# Tuning an antibody Fv against RecX

The site on this regulatory protein RecX, from Pasteurellaceae, poses a mixed chemical problem. Acidic and basic side chains sit among tyrosines and a methionine, on helices joined by loops. A binder has to cover the nonpolar parts while satisfying the polar groups it takes out of water.

Target: MGFLDGLGKLAGAAMNEIKEAGERSKVYKQEMLDKSDYELARIFKRDNSLSPIRAGAALQELKSRGYNQDEIKEMVRNA

Starting Fv: VH: QVQLVQSGAEVKKPGSSVKVSCKASGYTFTKYGINWVRQAPGQGLEWMGWIAPEAGFTYYNPKFKGRVTITADKSTSTAYMELSSLRSEDTAVYYCARRGKGTSMAYWGQGTTVTVSS VL: DIVMTQSPDSLAVSLGERATINCRSSQSLLDSDGNNELEWYQQKPGQPPKLLIYKASNRFSGVPDRFSGSGSGTDFTLTISSLQAEDVAVYYCFHNYSLPLTFGGGTKVEIK

This is the structural model for those sequences.
Amino acid sequence: MGFLDGLGKLAGAAMNEIKEAGERSKVYKQEMLDKSDYELARIFKRDNSLSPIRAGAALQELKSRGYNQDEIKEMVRNA
Amino acid sequence: QVQLVQSGAEVKKPGSSVKVSCKASGYTFTKYGINWVRQAPGQGLEWMGWIAPEAGFTYYNPKFKGRVTITADKSTSTAYMELSSLRSEDTAVYYCARRGKGTSMAYWGQGTTVTVSS
Amino acid sequence: DIVMTQSPDSLAVSLGERATINCRSSQSLLDSDGNNELEWYQQKPGQPPKLLIYKASNRFSGVPDRFSGSGSGTDFTLTISSLQAEDVAVYYCFHNYSLPLTFGGGTKVEIK
Repeated sequence: MGFLDGLGKLAGAAMNEIKEAGERSKVYKQEMLDKSDYELARIFKRDNSLSPIRAGAALQELKSRGYNQDEIKEMVRNA
Repeated sequence: QVQLVQSGAEVKKPGSSVKVSCKASGYTFTKYGINWVRQAPGQGLEWMGWIAPEAGFTYYNPKFKGRVTITADKSTSTAYMELSSLRSEDTAVYYCARRGKGTSMAYWGQGTTVTVSS
Repeated sequence: DIVMTQSPDSLAVSLGERATINCRSSQSLLDSDGNNELEWYQQKPGQPPKLLIYKASNRFSGVPDRFSGSGSGTDFTLTISSLQAEDVAVYYCFHNYSLPLTFGGGTKVEIK
């Protein structure tokens, strides 16, 4: 196996990981659309270390609802 | 469509309290926060505070802290703003306004005139 | 608290001419996501305020394209490219950057 072939396989594997993360992100973003502000704050608080992509989707949904970072911090602190 | 309908005009004496209601329809009430804004006659807009209706998270403008209480009743899709220890300078139109996508106050109630006179 | 300073306090503009309203914040409104958390509101006599612009430059749904917002950081501008009779109103800037949320003092726009 040549050096260039090994680089191609490694680049291909990294691209598959990025694609799979992107697919999970889309699913989580769709899940968040119907959730309350309280549920989103709890998801972010609970899942931040266990499922960062899911927690990120919850945070993005709170921001899309017009909450600023100070407001989100208060909501998460009290969730 | 999103609609915010506020309670009617009130005339109050100094030292009393007023509670303004804001009934929401046309969306999932617990999904978006409600801001309260007032405007004294001939004056600008003044932000009073907000509520996140599901858990009842609130923040009050420090200018009003101690006199303002904002609540929500999920079963009736109604937010309330109560202002206590009324003074003549609290004479104003009081508005509720719902957050929108990426926005603070996308949809507004019609306003409630509160007059404080001796 | 972030102080929002509008200028001018009032502005008289001929129909079809450009109206320019300035808003300055006492600190930057540019957040960590790269958004300027600045909004513009229009209030016609006897009516509730109406959202025009959010995140400094995005027109809200149903807002005519003669309204545009620009600026970044601490300096922001609302422009009405060709003033119409129905644009006679008071215009307020507002920030959603930090607590507490605050309005500017307003700019009254009139027909000259």

Numbering is sequential along each chain. Nothing here has been assayed: the structures and all effects on binding are a model's predictions. Each candidate is built on, and compared with, the best design so far, called the incumbent.

## Heavy Ala55Ile + heavy Arg99Lys

Predicted affinity is essentially unchanged, so the starting design remains the incumbent. Heavy Lys99 keeps arginine's salt bridge to target Glu71, its hydrogen bond to the Gly66 backbone and its packing against Tyr67. Heavy Ile55 lies against target Tyr38, as alanine does. Two backbone hydrogen bonds appear elsewhere without a net benefit. Either long cation seems able to serve at heavy 99.

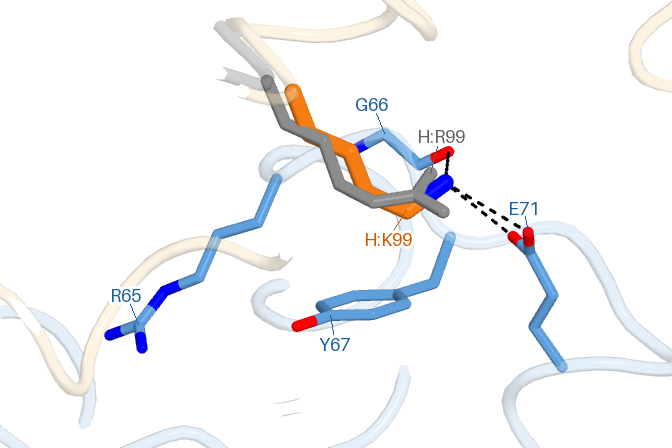
Heavy Arg99Lys near target Gly66, Tyr67 and Glu71, with the old side chain gray, the new one orange and target residues blue. Each close-up shows one of several predicted models, with close polar atoms joined by dashes; the text follows the consensus of the predictions, so the two can differ.

## Heavy Lys101Tyr + heavy Gly102Asn

Predicted affinity increases, and this pair becomes part of the incumbent. In CDR-H3, heavy Lys101 only grazes target Ser64, whereas tyrosine packs against it. Heavy Asn102 keeps glycine's backbone-to-backbone bond with the same serine. The ring may offer a firmer surface than a flexible lysine, and it removes a positive charge near target Lys63 and Arg65, though neither mutation is tested alone.

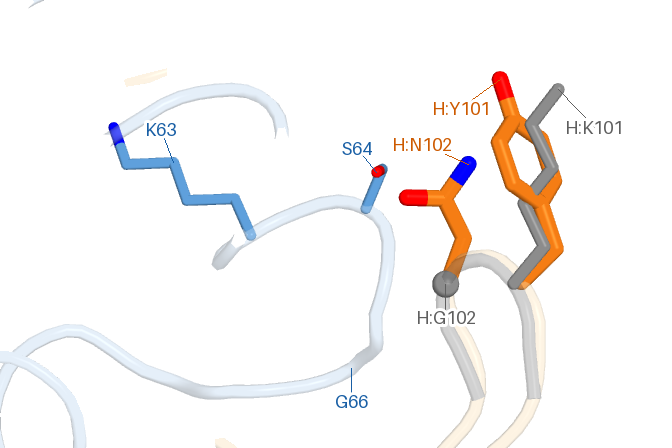
Heavy Lys101Tyr + heavy Gly102Asn beside target Lys63, Ser64 and Gly66.

## Heavy Tyr32Ile + heavy Gly33Tyr

By the model, this candidate is much less likely to bind, and it is dropped. Heavy Tyr33 adds contacts with target Asp37, Tyr67 and Met75, but heavy Ile32 loses the old ring's packing on target Arg65. Heavy Lys31 also shifts from target Leu33 and Arg65 toward Asp34, Ser36 and Asp37. The new bulk may displace CDR-H1, costing more than its contacts return.

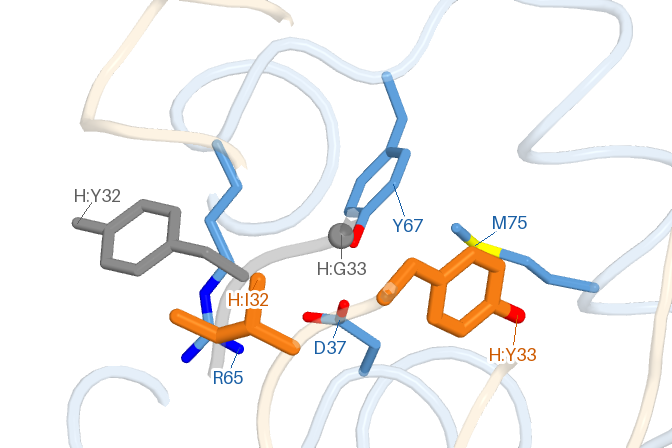
Heavy Tyr32Ile + heavy Gly33Tyr with target Asp37, Arg65, Tyr67 and Met75.

## Heavy Lys31Ile + heavy Arg99Tyr

Predicted affinity decreases, leaving the incumbent in place. Heavy Tyr99 still reaches target Glu71, but a neutral hydrogen bond replaces the salt bridge, and the bond to the Gly66 backbone goes. Heavy Ile31 removes a like-charge pairing with target Arg65, yet cannot donate lysine's hydrogen bond to the Leu33 backbone. Two light-chain hydrogen bonds also disappear. Either lost cation could explain the decline.

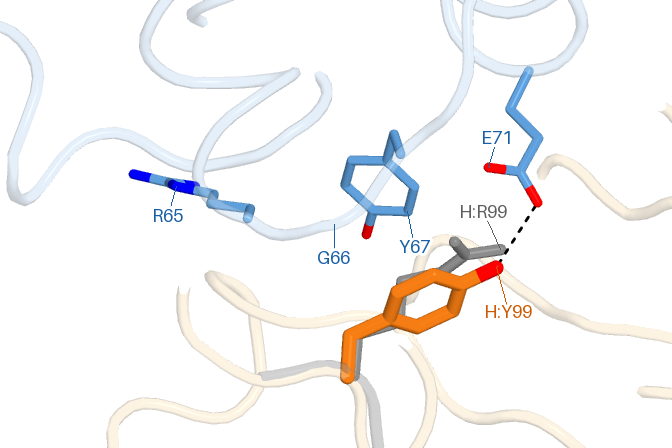
Heavy Arg99Tyr beside target Arg65, Gly66, Tyr67 and Glu71.

## Heavy Phe57Asp + light Ser98Val

The modelled chance of binding falls sharply, and the pair is discarded. The model cannot place this Fv reliably, so only the old contacts offer clues. Heavy Phe57 covers target Tyr38, Met75, Asn78 and Ala79, while light Ser98 is peripheral. Putting a small carboxylate on that largely nonpolar patch is the likelier problem.

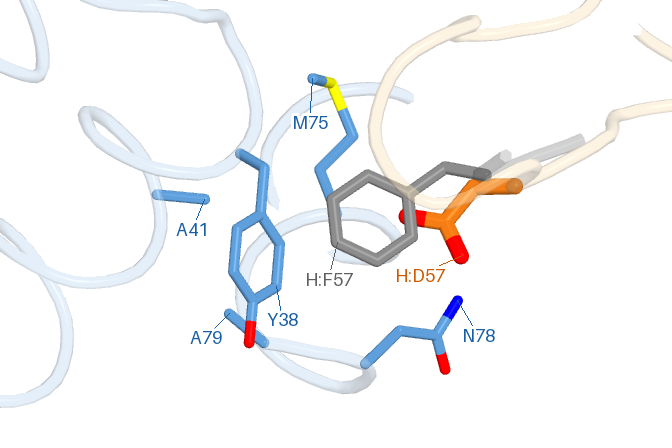
Heavy Phe57Asp with target Tyr38, Met75, Asn78 and Ala79.

## Heavy Lys31Ser + heavy Asn102Gly

Predicted affinity decreases substantially, so the incumbent stands. Heavy Ser31 keeps the backbone bond to target Arg65 but loses the packing there and the bond to Leu33, presumably because it is too short. Heavy Gly102 still bonds to target Ser64, although it may loosen the loop. Heavy Tyr101 gains a bond to target Glu61, while several other contacts vanish. Both replacements of heavy Lys31 so far give up the Leu33 bond, suggesting that it matters.

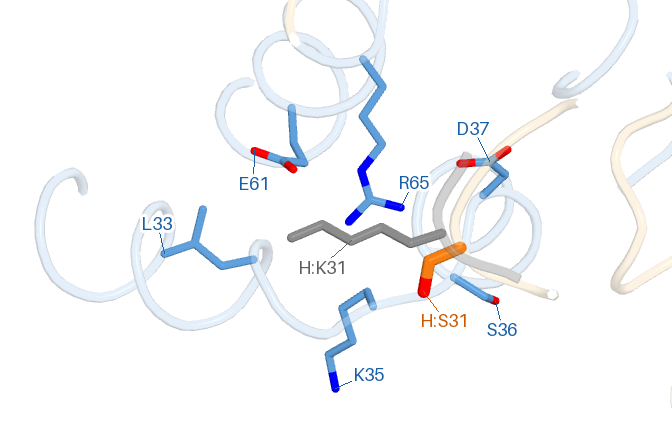
Heavy Lys31Ser near target Leu33, Ser36, Asp37 and Arg65.

## Heavy Glu54Asp + light Glu37Met

The model rates this candidate more likely to bind, and both mutations are carried forward. Heavy Glu54 simply packs on target Ser36 and Tyr38. The shorter aspartate retains that packing and adds a hydrogen bond to Ser36 and a backbone bond to Asp37, despite approaching that residue's negative charge. Heavy Thr30 also gains a backbone bond to target Asp37, while light Asn96 loses one to target Asn68. Better local geometry is a plausible cause. Light 37 has no lasting target contact either way, but removing its charge could help indirectly.

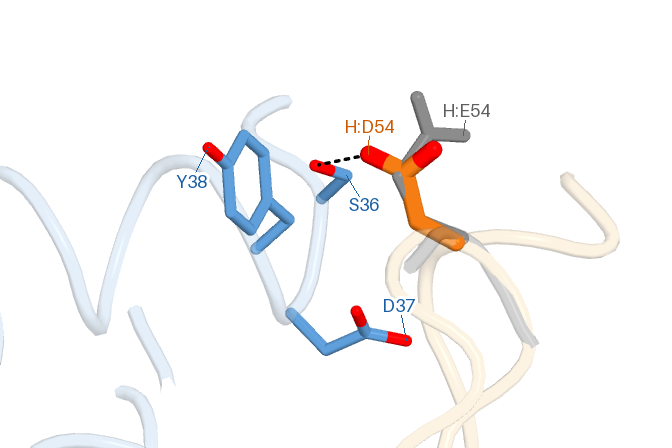
Heavy Glu54Asp beside target Ser36, Asp37 and Tyr38.

## Heavy Asp54Leu + light Ser98Thr

A large decrease in predicted affinity rules this pair out. Heavy Leu54 still packs on target Ser36 and Tyr38, but aspartate's hydrogen bonds are gone, along with the one from heavy Thr30 to target Asp37. Relieving the charge repulsion and adding a bond from light Thr98 to target Asp70 do not compensate. The Ser36 corner appears to favor a short polar partner.

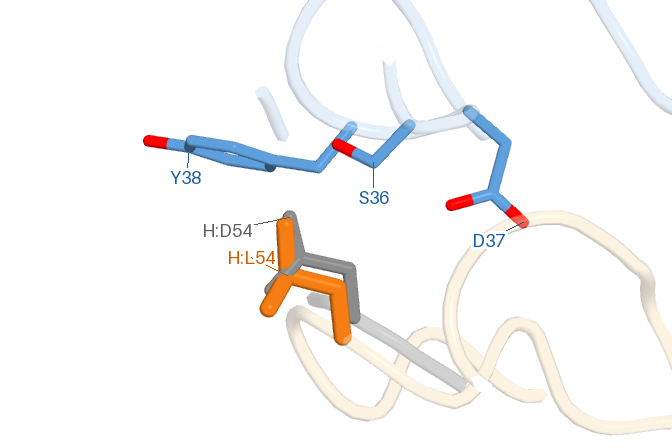
Heavy Asp54Leu with target Ser36, Asp37 and Tyr38.

## Heavy Ala52Phe + light Leu99Met

Binding becomes far less likely in the model, and neither mutation is kept. There is no trustworthy docked structure to inspect. In the incumbent, heavy Ala52 sits against target Asp37, where a ring may not fit. Light Leu99 packs on target Asp70 and Glu71, and the more flexible methionine might sit there less well.

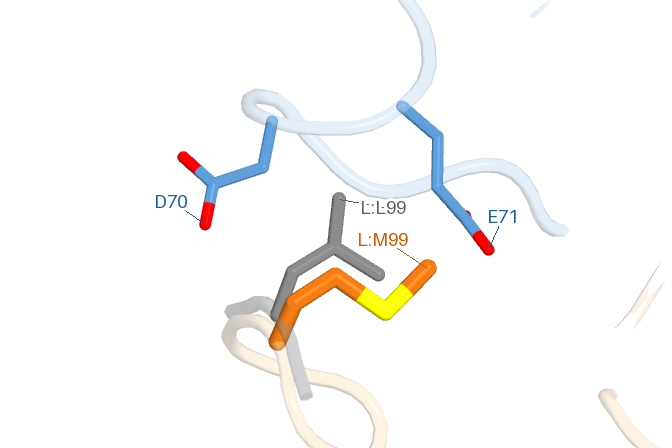
Light Leu99Met near target Asp70 and Glu71.

## Heavy Gly100Asn + light Leu101Glu

The incumbent holds, as predicted affinity decreases. Heavy Asn100, like glycine, only brushes target Ser64, Arg65 and Gly66, though heavy Tyr101 picks up packing on that arginine. Light Glu101 places a carboxylate close to target Glu71, where leucine is uncharged. Repulsion is a reasonable explanation, as this acid gains no compensating hydrogen bond.

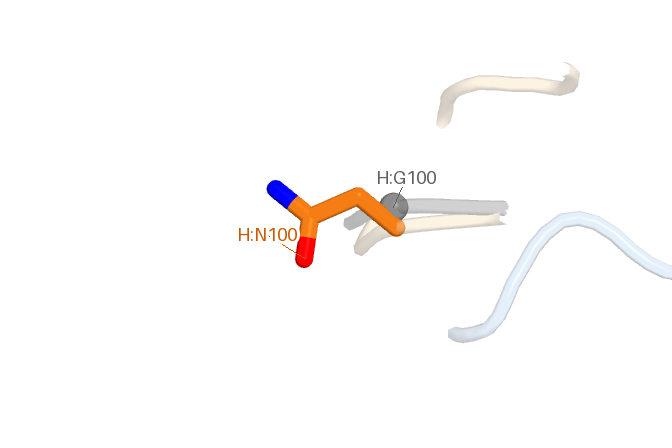
Heavy Gly100Asn, with no target residue near enough to be drawn.

## Heavy Ala55Leu + light Leu99Lys

This candidate is set aside after a steep decrease in predicted affinity. Lysine looks complementary to target Asp70 and Glu71, but light Lys99 holds neither, losing leucine's packing and backbone bond. Heavy Leu55 reaches target Met75, and neighbors add some packing, but heavy 52, 54 and 55 all lose contacts with target Asp37. Since isoleucine appears tolerated at heavy 55 in the starting design, size alone is an incomplete explanation.

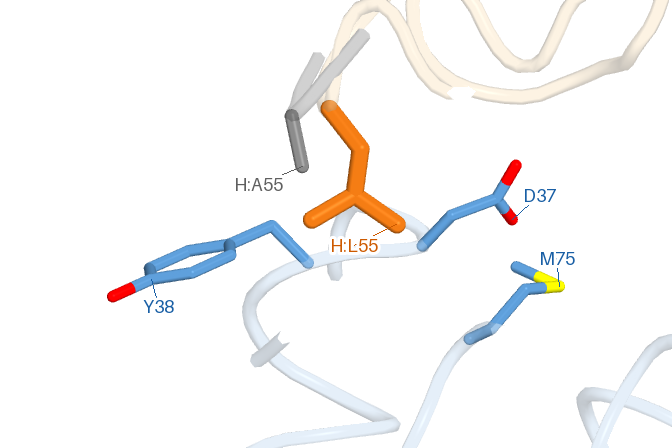
Heavy Ala55Leu with target Asp37, Tyr38 and Met75.

## Heavy Gly100Ser + light Leu29Phe

By the model, this Fv is less likely to bind, and the incumbent stays. The contacts do not explain why: heavy 100 remains marginal, and light 29 stays off the target. Both replacements of heavy Gly100 accompany a decline, so CDR-H3 may need glycine's backbone freedom, though the light-chain mutations could be responsible.

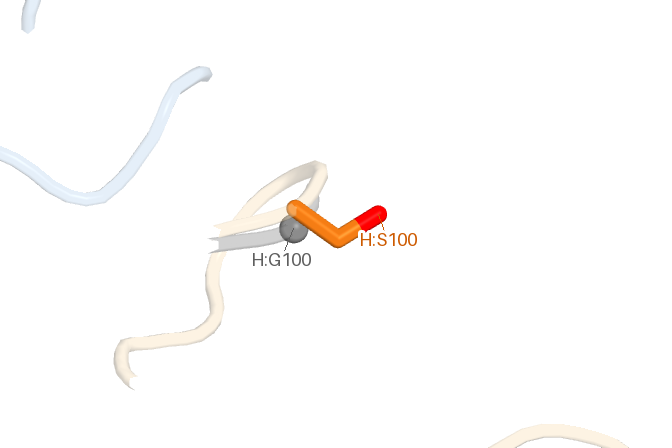
Heavy Gly100Ser, shown without target residues because none is close enough.

## Heavy Thr30Asn + heavy Phe57His

Predicted affinity decreases, and the pair is not retained. Heavy Asn30 preserves the backbone bond to target Asp37. Heavy His57 still packs on target Met75 and Asn78 but loses Tyr38 and Ala79. A smaller, more polar ring probably covers this patch less effectively.

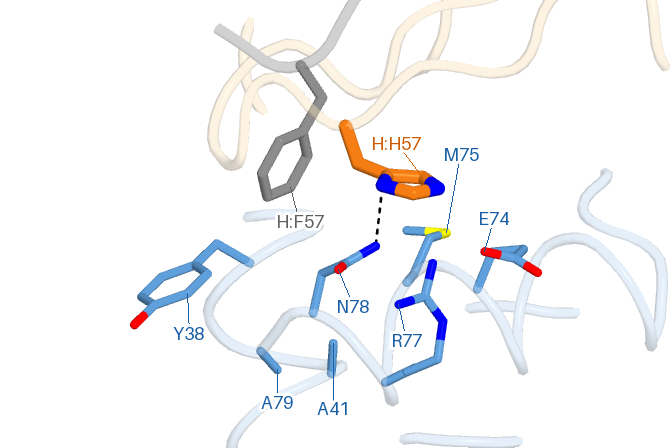
Heavy Phe57His near target Tyr38, Met75, Asn78 and Ala79.

## Heavy Ala52Leu + heavy Phe57Leu

The modelled likelihood of binding goes down, so the incumbent is unchanged. Heavy Leu57 keeps only target Asn78 from phenylalanine's patch, suggesting that hydrophobicity cannot replace the ring's breadth. Heavy Leu52 adds packing on target Tyr67 and Met75, but heavy Trp50 loses Tyr67, and heavy Thr30 and Asp54 lose their backbone bonds to target Asp37. The larger side chain may wedge the surfaces apart.

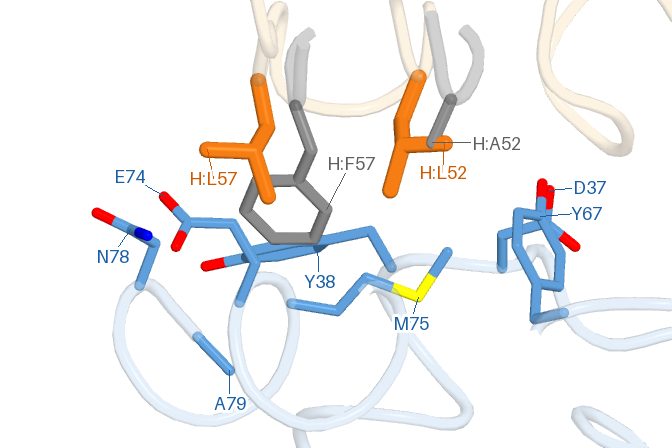
Heavy Ala52Leu + heavy Phe57Leu with target Asp37, Tyr38, Tyr67, Met75 and Asn78.

## Heavy Thr30Ser + heavy Ala52Arg

Predicted affinity decreases greatly, and the candidate is dropped. No dependable binding arrangement emerges. Heavy Thr30 binds through its backbone, which serine could also do, so suspicion falls on heavy Arg52. It could in principle pair with target Asp37, but every enlargement of heavy Ala52 comes with a decline, consistent with a shortage of room.

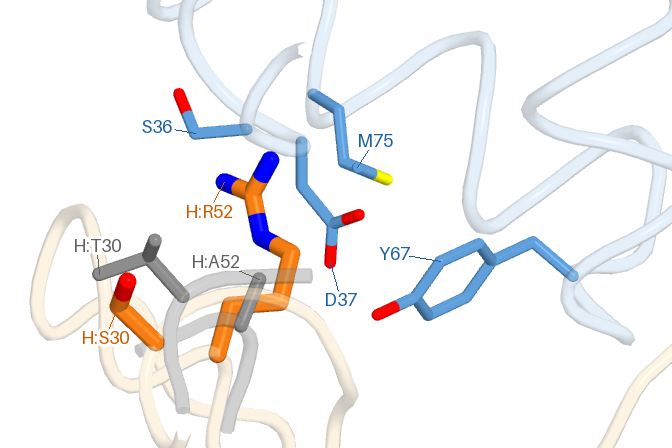
Heavy Thr30Ser + heavy Ala52Arg near target Ser36, Asp37, Tyr67 and Met75.

## The resulting design

The best design carries heavy Glu54Asp + heavy Lys101Tyr + heavy Gly102Asn + light Glu37Met. The model finds it much more likely to bind than the starting Fv, with moderate confidence in the interface.

Final Fv: VH: QVQLVQSGAEVKKPGSSVKVSCKASGYTFTKYGINWVRQAPGQGLEWMGWIAPDAGFTYYNPKFKGRVTITADKSTSTAYMELSSLRSEDTAVYYCARRGYNTSMAYWGQGTTVTVSS VL: DIVMTQSPDSLAVSLGERATINCRSSQSLLDSDGNNMLEWYQQKPGQPPKLLIYKASNRFSGVPDRFSGSGSGTDFTLTISSLQAEDVAVYYCFHNYSLPLTFGGGTKVEIK

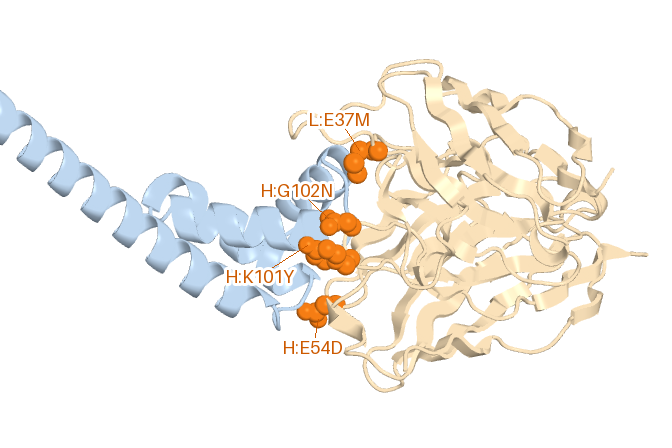
The final complex, with the target pale blue, the binder pale orange and side chains that differ from the start as orange spheres.

## What this target wants from a binder

Because the mutations come in pairs, single-position preferences are inferences. Around target Ser36 and Asp37, the predictions favor a short hydrogen-bond acceptor at heavy 54 and a small residue at heavy 52, leaving room for backbone bonds. The patch formed by target Tyr38, Met75, Asn78 and Ala79 suits a broad nonpolar ring at heavy 57.

Target Glu71 is held by heavy Trp50 and a long cation at heavy 99, while light Leu99 packs against it and Asp70. Along target Ser64 to Tyr67, the favored set is heavy Lys31, Tyr32, Gly33, Tyr101 and Asn102, probably supported by glycine at heavy 100. Light Asp33 pairs with target Lys63, and light Asn96 bonds to target Gly66 and Asn68, though neither is varied.

The predictions argue against bulk at heavy 33 or 52, smaller or more polar residues at heavy 57, an acid at light 101, and replacing light Leu99, even with a seemingly complementary charge. They favor added packing where it leaves the existing hydrogen bonds intact.